# Editing a nanobody against Immunity protein 53

The target is Immunity protein 53 from Actinomycetes, possibly a single domain of it, and the binder is a 113-residue nanobody. All structures and binding outcomes here are computed rather than measured.

Target sequence: MDQATARQRWMQQHMTSWLRLAATLRSEGWEAQVTCEAAPVQVEGRLPSGERFYFRARHSDVSLGIGGEDPADIPEWEESESHEEASWLPATDGEAIIRRLALRYAGG

Starting design: DVQLVESGGGLVQPGGSLRLSCAASESSYRPYAMAWYRQGPGEQRELVAVISANGETKYADSVKGRFTISRDNAKNMVYLLMSNLRPEDTAVYYCNRRSRPPWGQGTQVTVSS

Co-folded model of the target and the binder:
Amino acid sequence: MDQATARQRWMQQHMTSWLRLAATLRSEGWEAQVTCEAAPVQVEGRLPSGERFYFRARHSDVSLGIGGEDPADIPEWEESESHEEASWLPATDGEAIIRRLALRYAGG
Amino acid sequence: DVQLVESGGGLVQPGGSLRLSCAASESSYRPYAMAWYRQGPGEQRELVAVISANGETKYADSVKGRFTISRDNAKNMVYLLMSNLRPEDTAVYYCNRRSRPPWGQGTQVTVSS
């Protein structure tokens, strides 16, 4: 397989995996929209409990912001994690992080 | 469970500077945006500045360019550096995680010639 075909397949799989994650979250009562799937990865919406959230993975950081009028501006609650190559975060890693941080918010 | 202690206020001449400090408990600090508010005589409490957990800041128009909010996550401290103070900055200053009761005692800043 040449490099161009492999890159196209990877990009399509990456996009599809993030859209599938968003659909999975919506089936569980979230509002979730992928606003950017790479460089950075961005997802916005609401938790099932109703708070707005903003997820972003960029450079070496991944963060989930929750609450406030606009969590993409200044969220009321926010946690971050270091992650290598976060601008191209795989959706599987993103799912684990989003769920872990949202649970920490709910438990806190 | 939220414990916040403001300090650093005082009497200062117009044009002077002060640095306010806010000591927060760990449960009140780490994942939250922190803010400074002030309440002047006969006035409602107003937002002065806010800083996100990740260090992004926003200011009221009346203090832009004169005040700087900062935080030290290792010490659970929030600061407000006030420069070029004016008589209208006279108020009790409060630190809080964005309008969440209970409020602390505050720290008095008086700007008078």

Numbering is sequential along each chain, not by an antibody scheme. Residues 71 to 80 below always belong to the target.

The starting design sits against an acidic loop and strand. In CDR1, Pro31 rests on Trp77 and Glu79, Tyr32 lies against Trp77, and the backbones of Pro31 and Ala33 hydrogen-bond to those of Glu78 and Glu76, respectively. In CDR2, Val50 meets Ile74, Asn54 hydrogen-bonds to Glu78, and Lys58 forms a salt bridge with Asp73. In CDR3, Arg98 hydrogen-bonds to the Ile74 backbone and Arg100 pairs with Glu76.

Each mutant is built on the baseline, the best design so far, and compared with it.

## Mutant 1

With Y32F/A33R/N54Y, predicted association with the target deteriorates. No reliable pose emerges, so explanations are inferences from the old contacts. Arginine may crowd the binder's backbone pairing with Glu76, and tyrosine may be too long to reproduce Asn54's bond to Glu78.

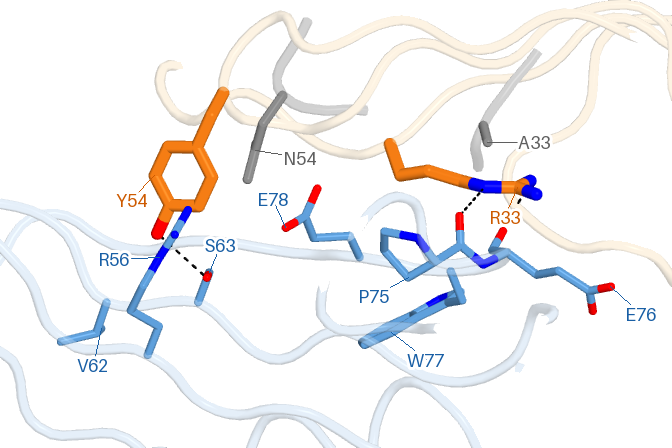
N54Y and A33R near target Glu76, Trp77 and Glu78, with old side chains gray, new ones orange and target residues blue. The close-ups each come from a single predicted structure, whose polar contacts are dashed; a bond that most other predictions lack is treated as absent in the text.

## Mutant 2

Against the baseline, Y32K/S52G/A53Y is predicted to bind more weakly. Its placement is uncertain. Binder Ser52 and Ala53 only graze the target, so losing the Tyr32 ring against Trp77 is a plausible cost, though not an isolated one.

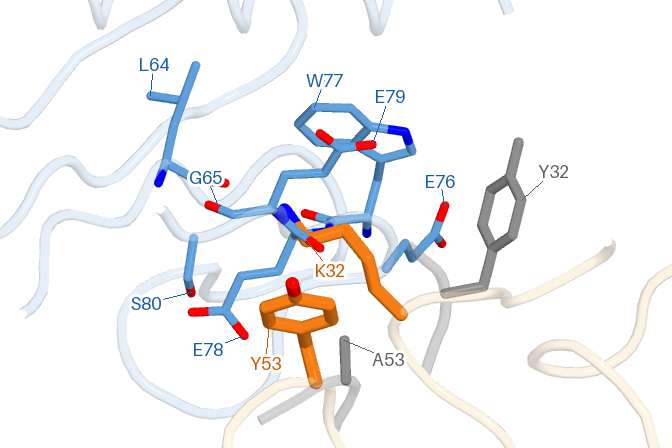
Y32K and A53Y, laid onto the earlier design's pose, near target Trp77 and Glu78.

## Mutant 3

P31A/V50Y/R98I is a modelled downgrade. The edits remove the binder's proline ring from Trp77, enlarge the side chain facing Ile74, and give up the group that bonds to Ile74's backbone. Without a dependable pose, their effects cannot be separated.

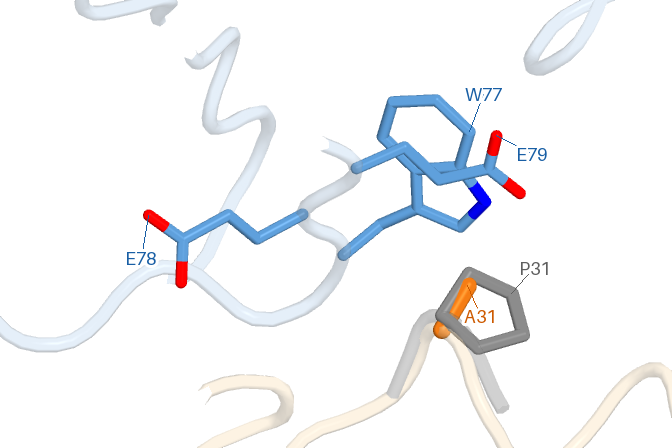
P31A beside target Trp77, Glu78 and Glu79.

## Mutant 4

Predicted binding after Y32F/A33V is reduced. Even this mild pair leaves the docking unresolved. Phenylalanine keeps the ring that faces Trp77 but lacks the hydroxyl, while branched valine may hinder the binder's close approach to the Glu76 backbone.

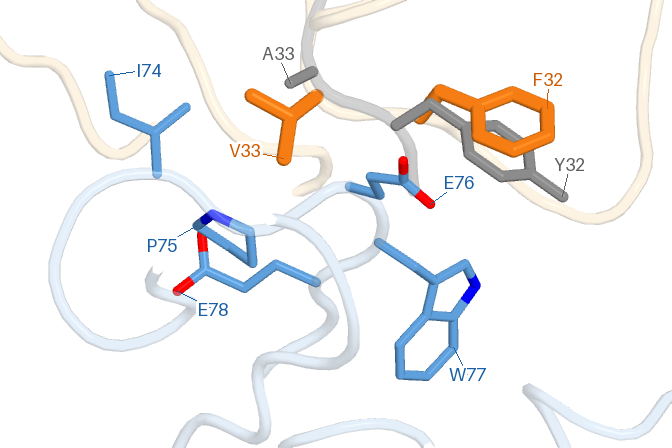
A33V and Y32F near target Glu76 and Trp77.

## Mutant 5

The set P31M/V50M/K58G underperforms the baseline in prediction. No convincing complex forms. Glycine cannot supply binder Lys58's salt bridge to Asp73, and flexible methionines replace compact residues at Trp77 and Ile74.

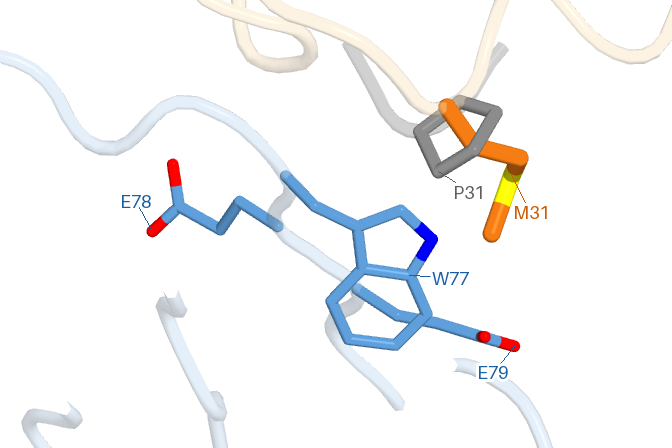
P31M beside target Trp77, Glu78 and Glu79.

## Mutant 6

With Y32I/A33S/K58I, modelled association weakens. The pose is again doubtful. Serine is a small change, but the binder also gives up both an aromatic partner for Trp77 and a positive charge for Asp73.

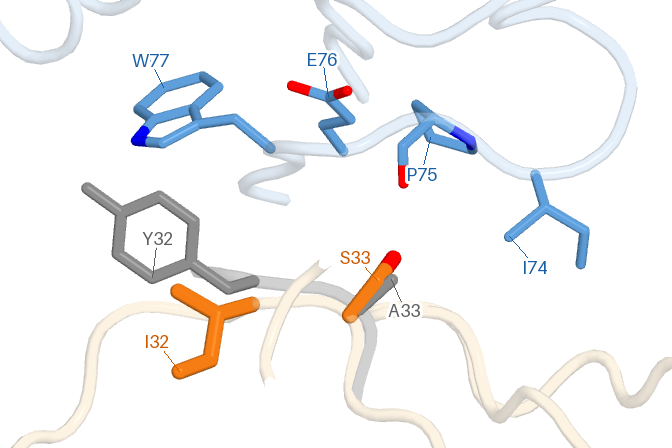
A33S and Y32I, laid onto the earlier design's pose, near target Glu76 and Trp77.

## Mutant 7

A53Y/N54Y/R100H is expected to bind less tightly than the baseline. It finds no trustworthy position. Two adjacent binder tyrosines may be too bulky beside Glu78, and mostly neutral histidine replaces the arginine paired with Glu76.

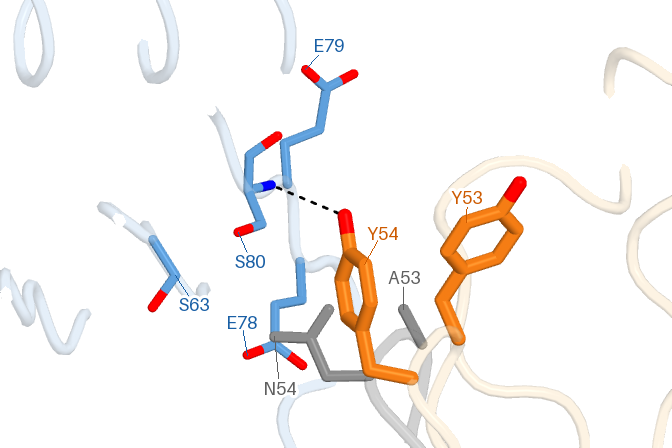
N54Y and A53Y near target Glu78, Glu79 and Ser80.

## Mutant 8

Think of P31Y/A53K/R98W as a predicted downgrade. A binder lysine near Glu78 looks complementary in charge, but it arrives with large rings at positions facing Trp77 and Ile74. No clear pose shows whether any of them fits.

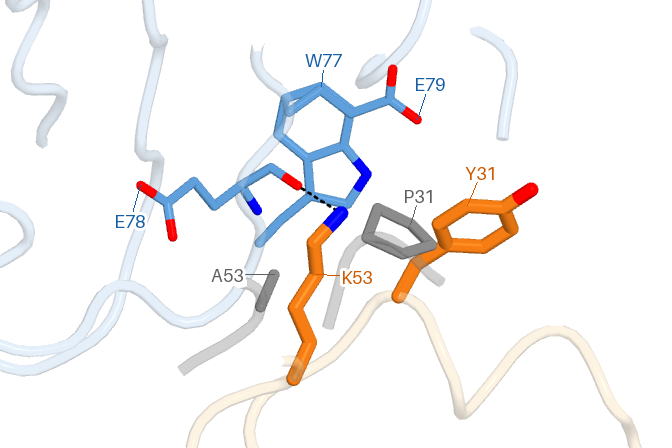
P31Y and A53K near target Trp77, Glu78 and Glu79.

## Mutant 9

Computed binding falls after S52N/N54L. The binder has no well-defined placement. Leucine resembles Asn54 in size but its side chain cannot hydrogen-bond, which may leave the Glu78 carboxylate without a partner.

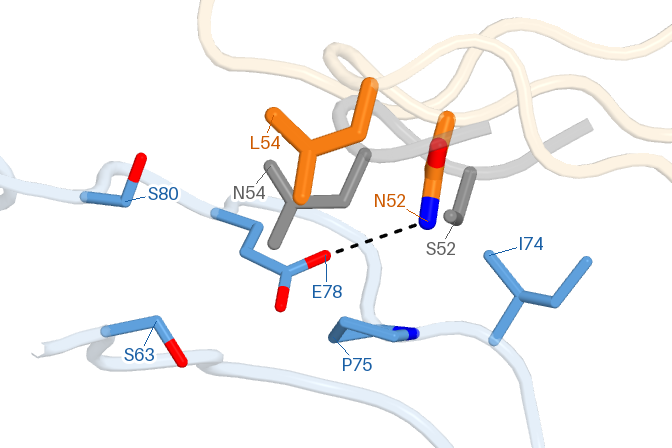
S52N and N54L near target Ile74 and Glu78.

## Mutant 10

P31K/A33Y ranks below the baseline in predicted binding. Both edits put large side chains where the binder backbone pairs with Glu76 and Glu78. Crowding is possible, although the model is too uncertain to show it.

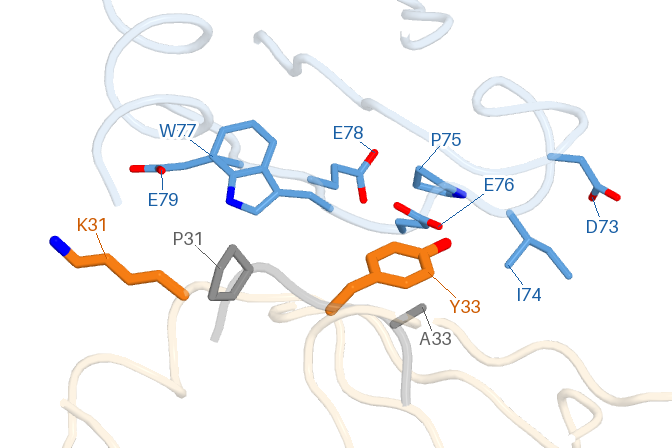
A33Y and P31K along target Glu76 to Glu79.

## Mutant 11

With P31F/A33H/S52K, association is predicted to worsen. No credible pose results. Rings now occupy both backbone-pairing positions of CDR1, and a long lysine replaces the small binder serine between Ile74 and Glu78.

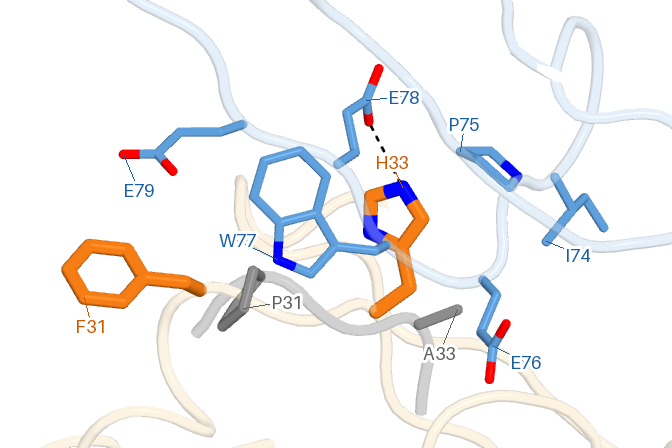
A33H and P31F near target Glu76, Trp77 and Glu78.

## Mutant 12

N54S/E56R/R100K is predicted to bind more tightly than the baseline. Binder Ser54 keeps the hydrogen bond to Glu78 with a shorter side chain. Glu56 only brushed Ile74, whereas Arg56 lightly skims Ala72 through Pro75. Lys100 makes no lasting contact, so the salt bridge to Glu76 is lost.

The contacts show no obvious gain. Reversing a negative charge beside this acidic loop may help, but no edit is tested alone. All three enter the baseline.

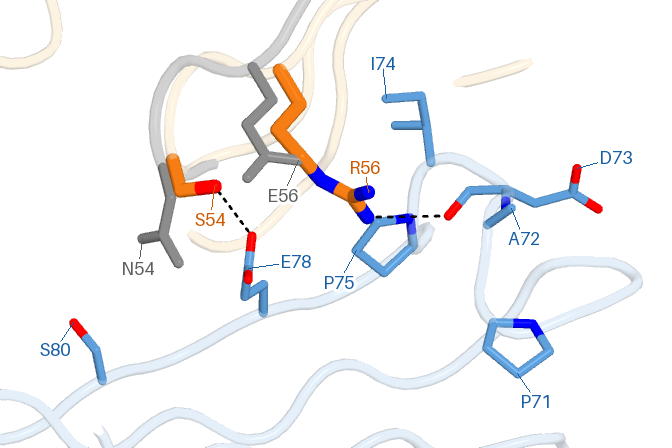
E56R and N54S near target Asp73, Ile74 and Glu78.

## Mutant 13

P31F/Y32D/S54D is a large predicted downgrade. The binder no longer docks convincingly. Two new carboxylates face an acidic strand, one replacing the ring against Trp77 and the other the hydroxyl bonded to Glu78, so repulsion is a likely contributor.

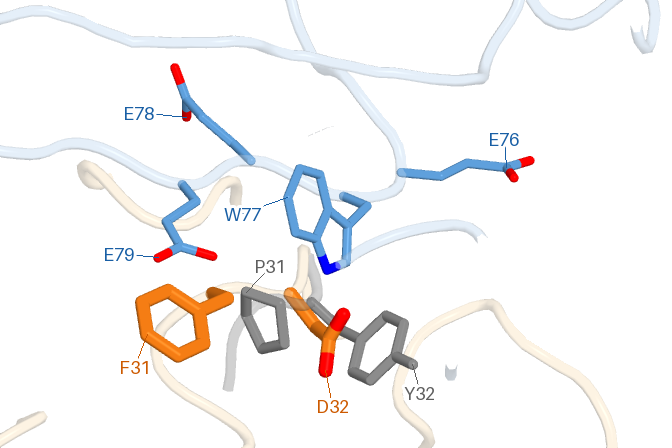
P31F and Y32D near target Glu76, Trp77 and Glu78.

## Mutant 14

Modelled binding after V50L/A53T/R56Y is sharply reduced. With no reliable pose, the cause is unclear. Leucine and threonine add bulk to the binder near Ile74 and Glu78, while tyrosine replaces a positive charge near Asp73 with a rigid ring.

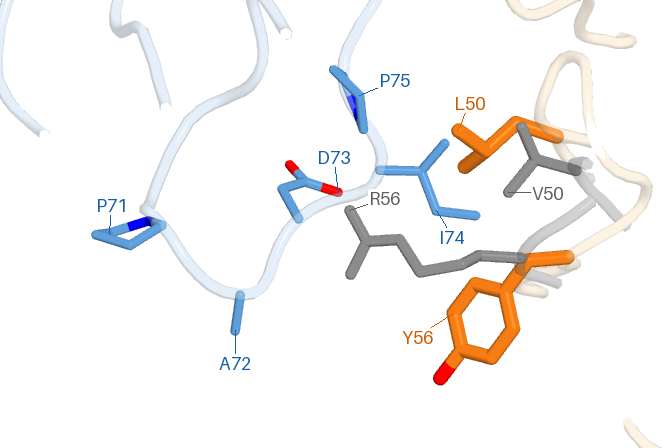
R56Y and V50L near target Asp73, Ile74 and Pro75.

## Mutant 15

S54D/K58F falls short of the baseline in predicted binding. Its orientation is unresolved. Binder Lys58 both pairs with Asp73 and leans on Ile74, and phenylalanine could replace only the latter contact. Aspartate again sets like charge against Glu78.

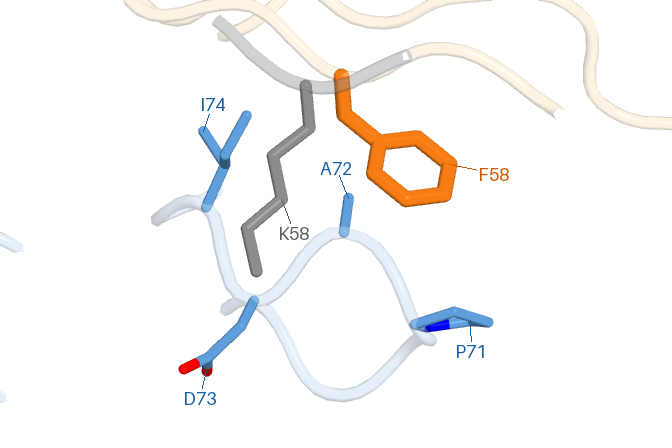
K58F beside target Asp73 and Ile74.

## Mutant 16

With P31N/R56Q, predicted association improves. Binder Asn31 gives up proline's contact with Glu79 but keeps the Trp77 packing and backbone pairing, and adds a hydrogen bond to the Glu78 backbone. Gln56 makes only glancing contact with Asp73 and Ile74. The added bond is a plausible source of the gain, though not isolated. Both edits carry forward.

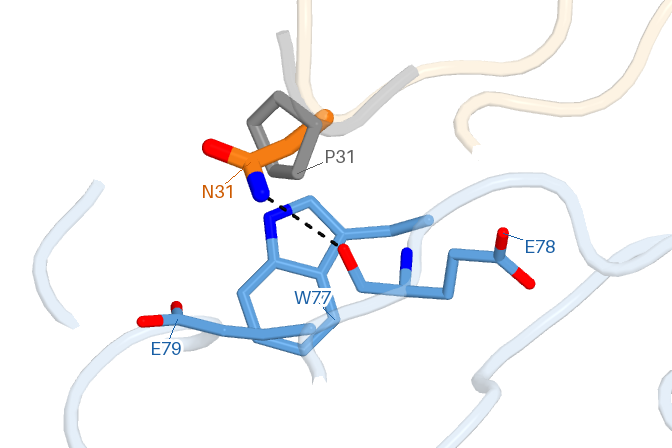
P31N beside target Trp77, Glu78 and Glu79.

## Mutant 17

S28N/Q56R/R98L is expected to bind more tightly than the baseline. Arginine returns to binder position 56 and this time forms a salt bridge with Asp73. Leu98 loses the hydrogen bond to the Ile74 backbone and only grazes Ile74 and Glu76. Neither Ser28 nor Asn28 holds a target contact. The salt bridge may explain the gain, but credit stays with the set, which becomes the baseline.

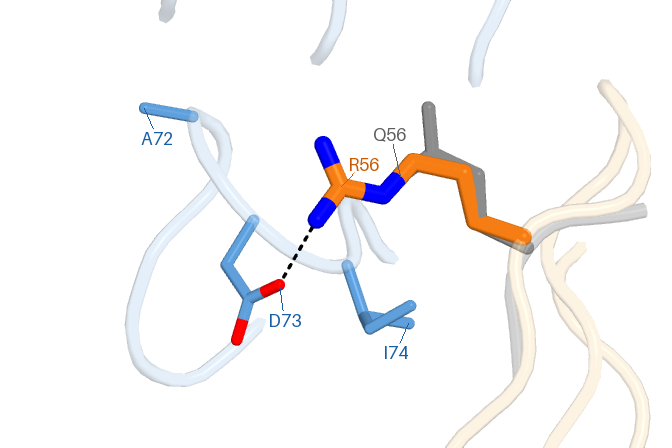
Q56R beside target Ala72, Asp73 and Ile74.

## Mutant 18

Think of N31I/A33K as a major modelled downgrade. No dependable pose remains. Isoleucine lacks the amide of binder Asn31, which bonds to Glu78. Lysine suits the target's charge but may not fit where Ala33 nestles against Glu76.

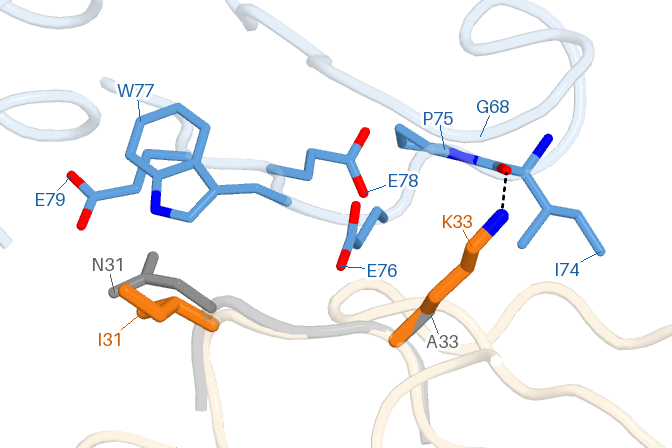
N31I and A33K near target Glu76, Trp77 and Glu78.

## Mutant 19

Predicted binding after N31L/S52T/S54V drops steeply. Binder Leu31 keeps the Trp77 contact and backbone pairing but loses the extra bond to Glu78. Thr52 rests on Ile74, as Ser52 does. Val54 lies against Glu78 without either of Ser54's hydrogen bonds. Packing survives while polar bonds disappear, which suggests that those bonds matter.

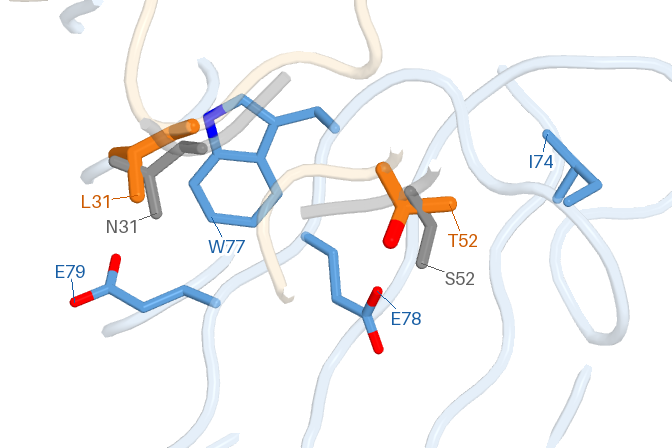
N31L and S52T near target Ile74, Trp77 and Glu78.

## The final design

Mutant 17 is the best overall, differing from the start by S28N/P31N/N54S/E56R/R98L/R100K. Its predicted binding is far better than the starting design's, and its modelled interface carries moderate confidence.

Final design: DVQLVESGGGLVQPGGSLRLSCAASESNYRNYAMAWYRQGPGEQRELVAVISASGRTKYADSVKGRFTISRDNAKNMVYLLMSNLRPEDTAVYYCNRLSKPPWGQGTQVTVSS

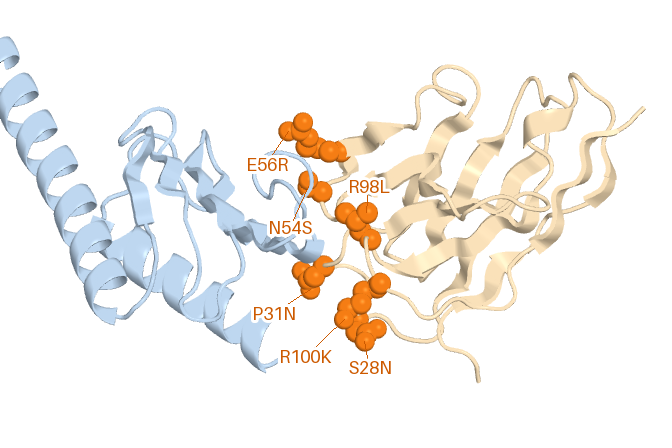
The whole final complex, with the target pale blue, the binder pale orange and side chains that differ from the start as orange spheres.

## What this target wants

The predictions favor an interface carried by CDR1 and CDR2. Every mutant combines edits, so preferences at single positions remain inferences.

In CDR1, they favor backbone pairing with the target strand: a compact, polar Asn31 bonded to Glu78, Tyr32 covering Glu76 and Trp77, and a small Ala33 against Glu76. In CDR2, they favor Ser52 against Ile74, a small hydrogen-bond donor such as Ser54 for Glu78, and positive Arg56 and Lys58 around Asp73. The original CDR3 bonds from Arg98 and Arg100 appear dispensable in this setting.

The predictions disfavor bulky or greasy residues at binder positions 31 and 54, added negative charge facing the strand, and loss of Lys58. Every set that alters Tyr32, Ala33, Val50, Ser52 or Ala53 also fares worse. Positive charge alone is not enough: it appears most useful where it can reach Asp73 without crowding the paired backbones.